Engineer: A lone tyrosine sits among the leucines and isoleucines of this largely helical site. The target is a PIN family toxin from a Coriobacteriia toxin-antitoxin system, and the design is a 68-residue minibinder.

Target: MKTRRFLIDINVVLDLILARAPFDVEALKIFSLAEAKEVDLFLSSDAISTIAYLVEKNRNKQTARQTLAILLDYVSLAPLDEEHVMKALALDFSDIEDSLAAAVADSADVEAIITRNTKDFKNSPVPAITPGEFMSGWDCGIRGA

Starting binder: SIEEYLEKIEEEFEEFSLKVYIKLKFMQFIVVMEKDPTEEDVKEFHKLMTALVKDDPEAAEELKKLLN

Co-folded model of the target and the binder:
């Protein structure tokens, strides 16, 4: 009965939302597992502002609100506070947003960060895996469909 | 194109729980239209989604929420 916990990188979420082929199909499968309650997906809370901005820029405020409401049916927000920021600044990352995600993931007690850019997370206290690696490990441990 | 998007849906939906699938595709549709969708494109999308959920009451209820 122990649901496995993962933090999902904003770029994987954007692959789904923006239908960015070929990456969007794996993102769709990952979200389907979350809805089925086979995994718990977490998104760093600061990603909400970025998603809202991008959708509003591409469409409008109403669409951004609908998108966020739907998204929150599939992910839980992992909080970001001052302690997380201080931890992130101490990590040796080239991208501050990635260090924030790593610090948040550490506090959220997740098994891994799901991201296409695992090299960007090489200094993360929580391991990073690609969507493909996640799905392959899932299929080997089983269950699909 | 909208036609390719809808055709992909018709091929793809059987791999997923319909309740889950319609929500995620609705989210994609409202965000992704490279051209702002015309009223006709929106009607075609709604028609397809409604047809997909016709015999699935749980998915139909979910779709009703999304369209409102």
């Amino acid at each position: 009965m122990k649901t496995r916990r993962f933090l999902i990188d904003i770029n994987v979420v954007l692959d789904l939302i923006l239908a960015r082929a070929p990456f969007d199909v794996e993102a769709l499968k990952i979200f389907s597992l979350a809805e089925a309650k086979e995994v718990d997906l977490f998104l760093s809370s600061d990603a909400i502002s970025t998603i809202a901005y991008l959708v509003e820029k591409n469409r409008n405020k109403q669409t951004a609100r609908q998108t966020l409401a739907i998204l929150l049916d599939y992910v839980s927000l992992a909080p970001l506070d001052e302690e997380h920021v201080m931890k992130a600044l101490a990590l040796d990352f080239s991208d501050i947003e990635d260090s924030l995600a790593a610090a948040v993931a550490d506090s959220a007690d997740v098994e891994a960060i799901i991201t296409r850019n695992t090299k960007d997370f090489k200094n993360s206290p929580v391991p990073a895996i690609t969507p493909g690696e996640f799905m392959s490990g899932w299929d080997c441990g089983i269950r699909g469909a | 194109s909208i036609e390719e998007y809808l055709e992909k849906i018709e091929e793809e939906f059987e791999e997923f729980s319909l309740k889950v699938y319609i929500k995620l595709k609705f989210m994609q549709f409202i965000v992704v239209m490279e051209k702002d969708p015309t009223e006709e494109d929106v009607k075609e999308f709604h028609k397809l989604m409604t047809a997909l959920v016709k015999d699935d009451p749980e998915a139909a209820e979910e779709l009703k929420k999304l369209l409102n």

How do they fit together?

Analyst: The complexes are models, so every structure and binding outcome here is a prediction, not a measurement. The binder's second helix lies across the target's Leu16, Ile17, Leu28, Ile70 and that tyrosine, Tyr74, with the target's charged Asp24, Arg59 and Asp73 nearby. Each variant is compared with the baseline, the best design so far.

Engineer: What does p.Gln28Phe do in the binder's second helix?

Analyst: Predicted binding is reduced. Binder Gln28 hydrogen-bonds to the backbone of target Leu16 and rests against target Ala19, whereas the variant has no reliable modelled placement. Phenylalanine cannot make that side-chain bond, which may explain the loss. Glutamine stays.

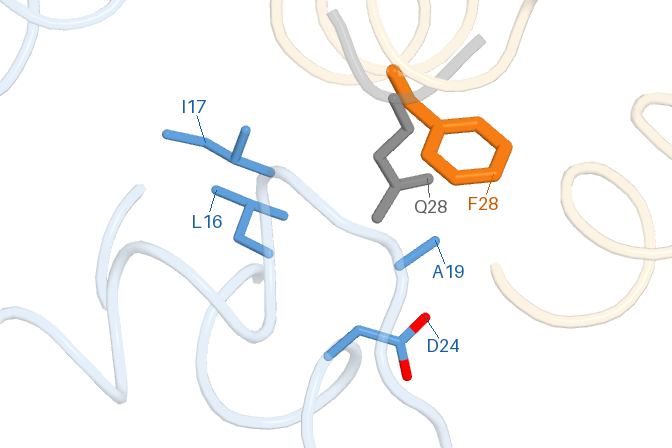
The p.Gln28Phe replacement near target Leu16, Ile17, Ala19 and Asp24, with the old side chain gray, the new one orange and target residues blue. Throughout, dashed lines are the polar contacts of just the one model drawn; the description keeps to bonds found in a majority of the models.

Engineer: And p.Ser17Pro, in the loop before that helix?

Analyst: It gives a large predicted gain and enters the baseline. Neither residue keeps steady contact with the target, but binder Val20 now reaches target Tyr74, and binder Leu24 reaches target Leu16. Proline restricts the backbone, so it may help position the helix that follows.

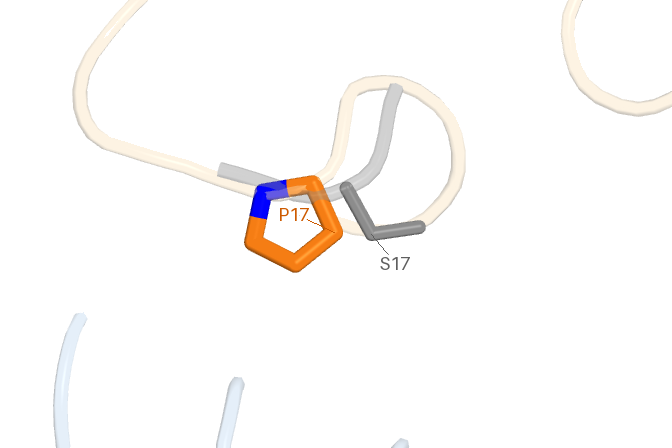
The p.Ser17Pro replacement, with no target residue near enough to draw.

Engineer: What about p.Leu24Ile together with p.Met33Gly?

Analyst: Predicted binding is essentially unchanged, so neither is kept. Binder Ile24 retains leucine's contacts with target Leu16, Leu28 and Tyr74, but not Phe31. Binder Met33 only grazes target Arg59, while glycine forms a backbone hydrogen bond to it. Binder Lys23 loses packing against target Ile70 and Asp73. These shifts might offset one another, but the replacements cannot be judged separately.

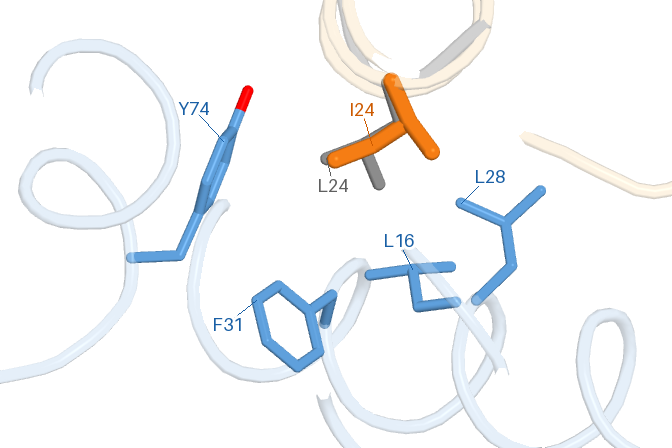
The p.Leu24Ile replacement beside target Leu16, Leu28, Phe31 and Tyr74.

Engineer: How does p.Gln28Leu fare?

Analyst: It ranks far worse and is dropped. The model no longer settles on a convincing arrangement. Leucine is close to glutamine in size but lacks the amide that bonds to target Leu16, suggesting that filling the space is not enough.

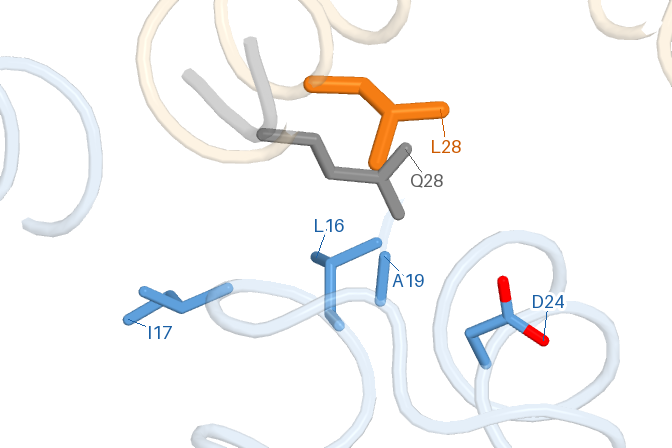
The p.Gln28Leu replacement near target Leu16, Ile17, Ala19 and Asp24.

Engineer: What happens with p.Leu24Gln?

Analyst: The modelled interface deteriorates sharply, so leucine remains. Binder Leu24 sits among target Leu16, Leu28, Phe31 and Tyr74; with glutamine, the binder's placement becomes uncertain. A polar amide probably pays to shed water there without finding a compensating partner.

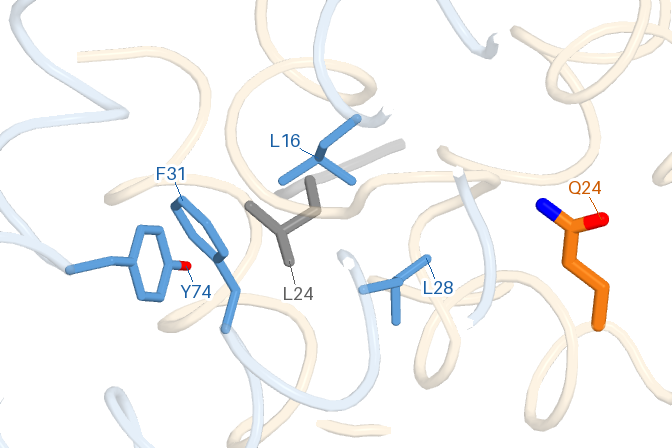
The p.Leu24Gln variant laid onto the earlier design's pose, beside target Leu16, Leu28, Phe31 and Tyr74.

Engineer: And p.Gln28Ile?

Analyst: This is a much poorer predicted binder, and the baseline stands. Again there is no dependable bound model. Phenylalanine, leucine and isoleucine differ in shape, yet none can hydrogen-bond to the backbone of target Leu16, which points to the missing amide as the shared problem.

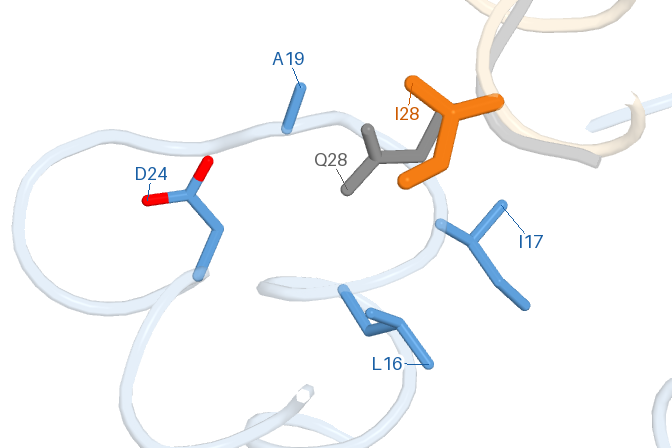
The p.Gln28Ile replacement near target Leu16, Ile17, Ala19 and Asp24.

Engineer: What does p.Met33Leu do toward the end of the second helix?

Analyst: The ranking is about level, so it is not adopted. Either side chain merely brushes target Arg59, although binder Met27 picks up target Leu71. This position seems too peripheral for one hydrophobic residue to matter over another.

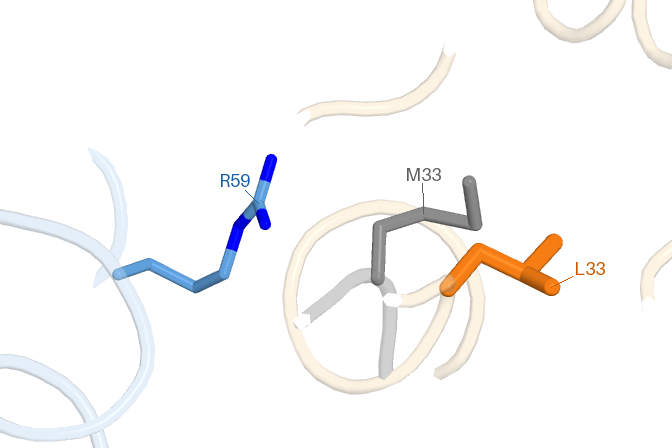
The p.Met33Leu replacement beside target Arg59.

Engineer: How about p.Ile30Asp in the same helix?

Analyst: It brings a large predicted loss and is discarded. The backbone hydrogen bond to target Arg59 survives, but isoleucine's packing against target Thr63 and Gln66 disappears. Binder Lys8 also loses its salt bridge to target Asp24, among other shifts, while binder Phe13 gains target Val25 and Leu28. Short, charged aspartate probably covers this surface poorly, even with an arginine nearby.

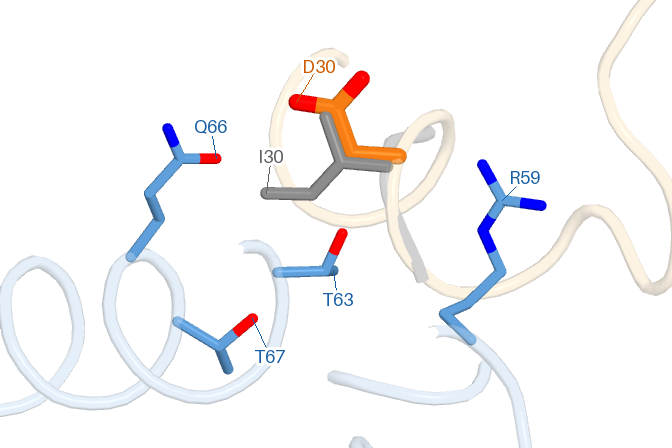
The p.Ile30Asp replacement near target Arg59, Thr63, Gln66 and Thr67.

Engineer: What comes of p.Val20Phe, early in that helix?

Analyst: Predicted binding is improved, and this becomes the baseline. Valine touches target Ser32, Glu35 and Tyr74; phenylalanine keeps those and extends to target Leu28 and Phe31. Binder Phe16 gains target Ser32, though binder Leu24 gives up target Phe31 and binder Lys23 loses packing on target Asp73 and Tyr74. The ring appears to fill hydrophobic space beyond valine's reach.

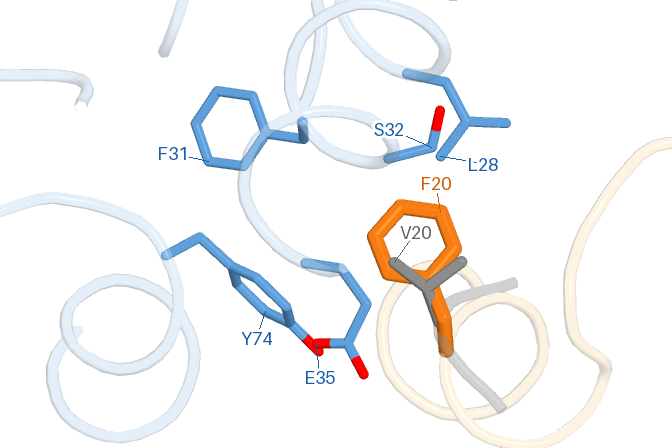
The p.Val20Phe replacement among target Leu28, Phe31, Ser32, Glu35 and Tyr74.

Engineer: And p.Pro37Glu, in the loop after the helix?

Analyst: It ranks better and is carried forward. Proline just skims target Arg59, glutamate has no persistent target contact, and binder Lys35 loses a backbone hydrogen bond to that arginine. The contacts do not explain the gain.

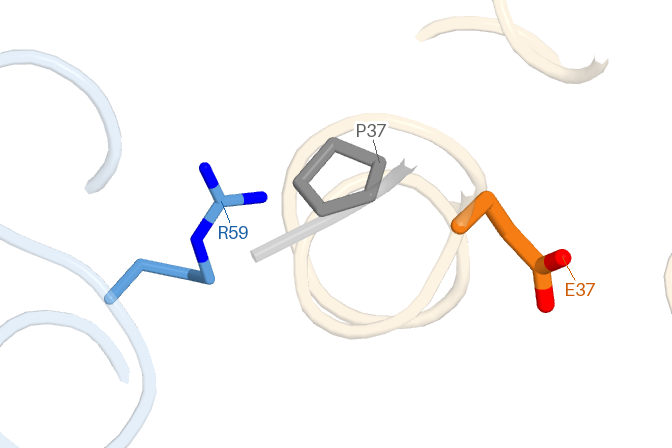
The p.Pro37Glu replacement near target Arg59.

Engineer: What is the effect of p.Leu24Pro?

Analyst: Predicted binding is greatly reduced, so the baseline keeps leucine. In place of its packing against target Leu16, Leu28 and Tyr74, there is no trustworthy docked arrangement. Proline lacks the backbone NH that a helix needs and probably distorts this one.

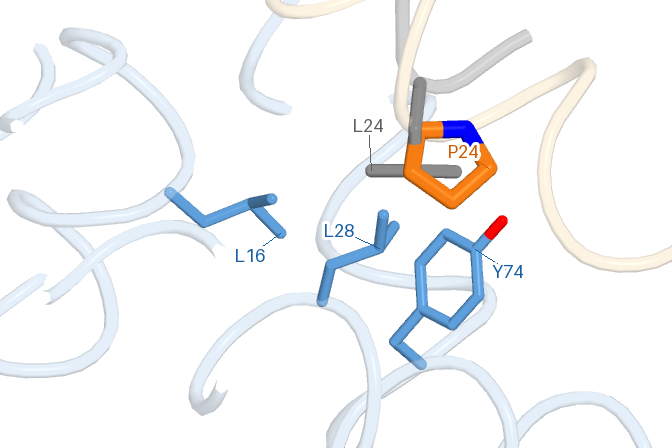
The p.Leu24Pro replacement beside target Leu16, Leu28 and Tyr74.

Engineer: What about p.Glu10Lys in the first helix?

Analyst: Predicted binding is about the same, and glutamate stays. Neither side chain engages the target consistently, which probably explains why reversing the charge matters so little.

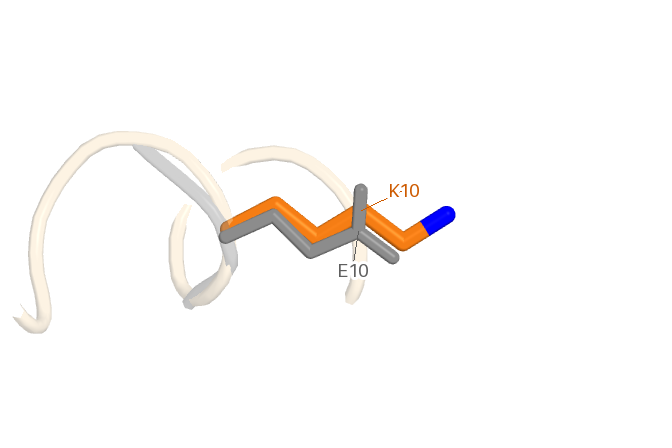
The p.Glu10Lys replacement, with no target residue close enough to show.

Engineer: How does p.Phe20Glu compare?

Analyst: The modelled interface deteriorates badly, and phenylalanine is retained. Of the ring's partners, glutamate keeps only target Glu35, bringing two negative charges together. Binder Leu24 also trades target Leu16 for Phe31. Lost packing and repulsion probably both contribute.

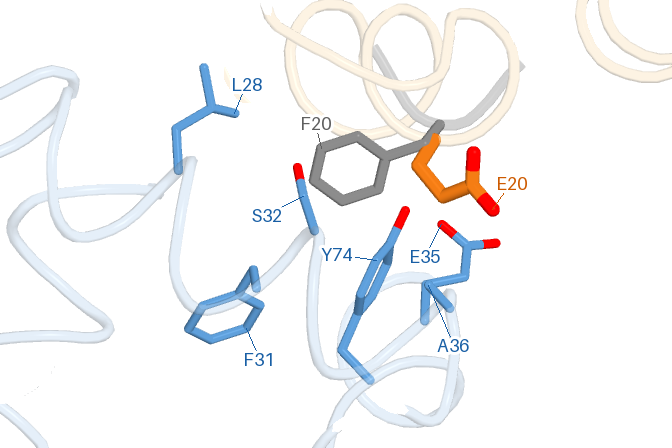
The p.Phe20Glu replacement near target Leu28, Phe31, Ser32, Glu35, Ala36 and Tyr74.

Engineer: And p.Phe16Leu, in the loop ahead of the second helix?

Analyst: That variant ranks far worse and is set aside. Binder Phe16 spans target Leu28, Lys29 and Ser32, while leucine reaches only target Leu28. Both are hydrophobic, so the ring's breadth seems to be what counts.

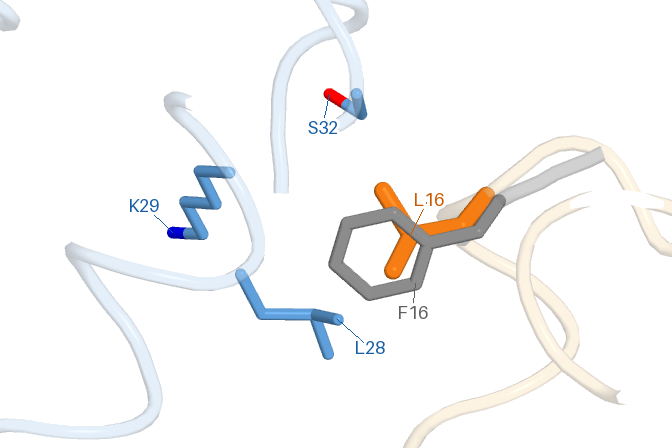
The p.Phe16Leu replacement beside target Leu28, Lys29 and Ser32.

Engineer: What does p.Val32Ser do, late in the second helix?

Analyst: There is no appreciable predicted change, so valine remains. Serine still lies against target Leu18, and binder Lys35 adds a hydrogen bond to the backbone of target Asn58. This edge of the interface apparently tolerates a small polar residue.

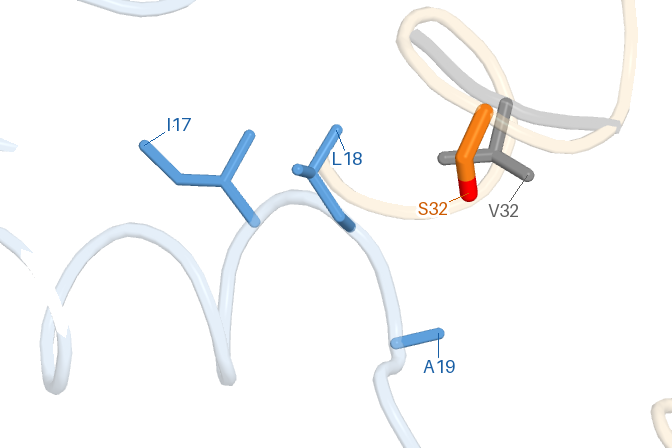
The p.Val32Ser replacement near target Ile17, Leu18 and Ala19.

Engineer: What about p.Leu24Ile combined with p.Asp36Pro?

Analyst: Together they make a better predicted binder, and both join the baseline. Isoleucine meets the same target Leu16, Leu28 and Tyr74 as leucine. Binder loop position 36, which initially forms a salt bridge with target Arg59, has no steady contact in this comparison with either residue. Binder Glu34 gains a backbone hydrogen bond to that arginine as binder Lys35 stops packing against it. The loop may be rearranging, but neither replacement can be credited alone.

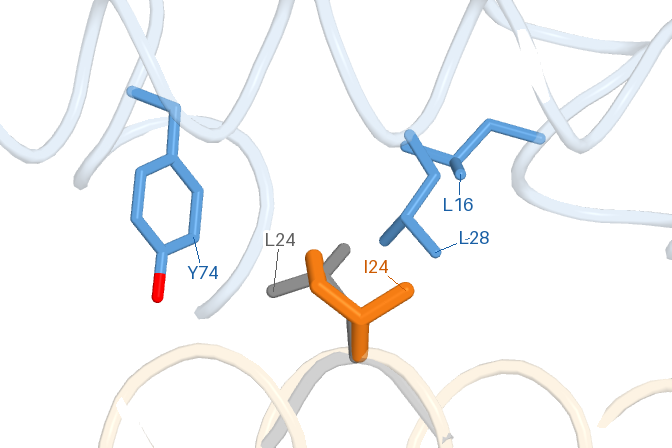
The p.Leu24Ile replacement beside target Leu16, Leu28 and Tyr74.

Engineer: How does p.Phe20Pro turn out?

Analyst: The predicted loss is large, leaving the baseline as it is. Proline touches target Glu35 and Tyr74, with a backbone hydrogen bond to the latter, but misses target Leu28, Phe31 and Ser32. Binder Phe16 also loses target Ser32, and binder Glu62 approaches the like-charged target Asp73. A restored salt bridge from binder Lys8 to target Asp24 apparently cannot make up for the missing ring.

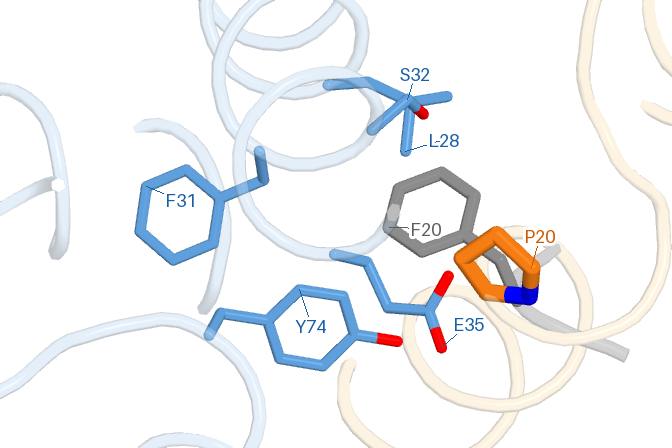
The p.Phe20Pro replacement among target Leu28, Phe31, Ser32, Glu35 and Tyr74.

Engineer: And p.Glu34Phe, just past the second helix?

Analyst: It ranks much worse and is not kept. Binder Glu34 hydrogen-bonds to target Arg59 through its backbone, while the variant cannot be placed with confidence. Phenylalanine could in principle make the same bond, so the cause is unclear; its bulk or the lost charge may disturb the loop.

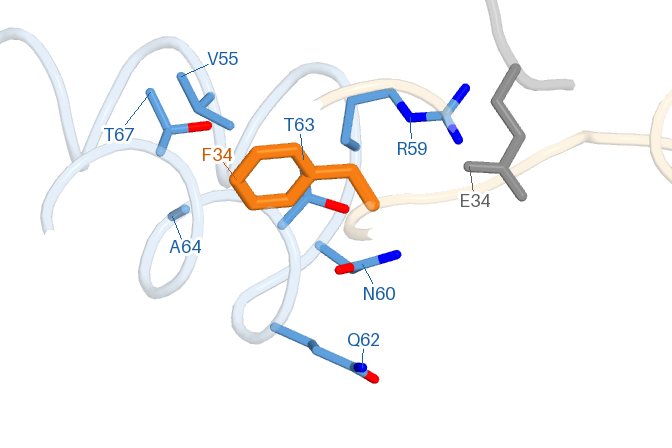
The p.Glu34Phe variant laid onto the earlier design's pose, near target Val55, Arg59, Asn60, Gln62, Thr63, Ala64 and Thr67.

Engineer: Which design comes out best overall?

Analyst: The one carrying p.Ser17Pro, p.Val20Phe, p.Leu24Ile, p.Asp36Pro and p.Pro37Glu. It ranks far better than the start, with a confidently modelled interface.

Final binder: SIEEYLEKIEEEFEEFPLKFYIKIKFMQFIVVMEKPETEEDVKEFHKLMTALVKDDPEAAEELKKLLN

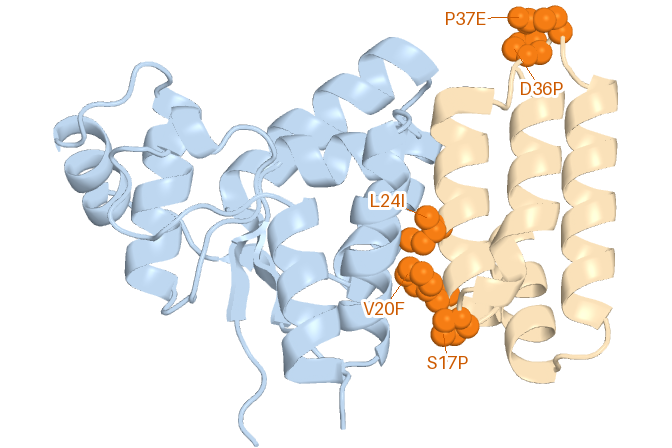
The whole final complex, with the target pale blue, the binder pale orange and side chains that differ from the start as orange spheres.

Engineer: So what does this target want from a binder?

Analyst: The predictions favor aromatic rings at binder positions 16 and 20, covering the target helix from Leu28 to Glu35, with the latter ring also reaching target Tyr74. They favor leucine or isoleucine at binder position 24, glutamine at 28 to bond with the backbone of target Leu16, and isoleucine at 30 against target Thr63 and Gln66. In the binder's loops, they favor proline at 17 and glutamate at 34 and 37.

Binder Met27 and Val31 add packing around target Ile17 and Thr67, and binder Lys23 pairs with target Asp73, though no variant tests those positions. Binder positions 10, 32 and 33 look more forgiving.

The predictions argue against proline at binder positions 20 and 24, acidic residues at 20 and 30, glutamine at 24, leucine at 16, phenylalanine at 34, and trading the amide at 28 for a hydrophobic side chain.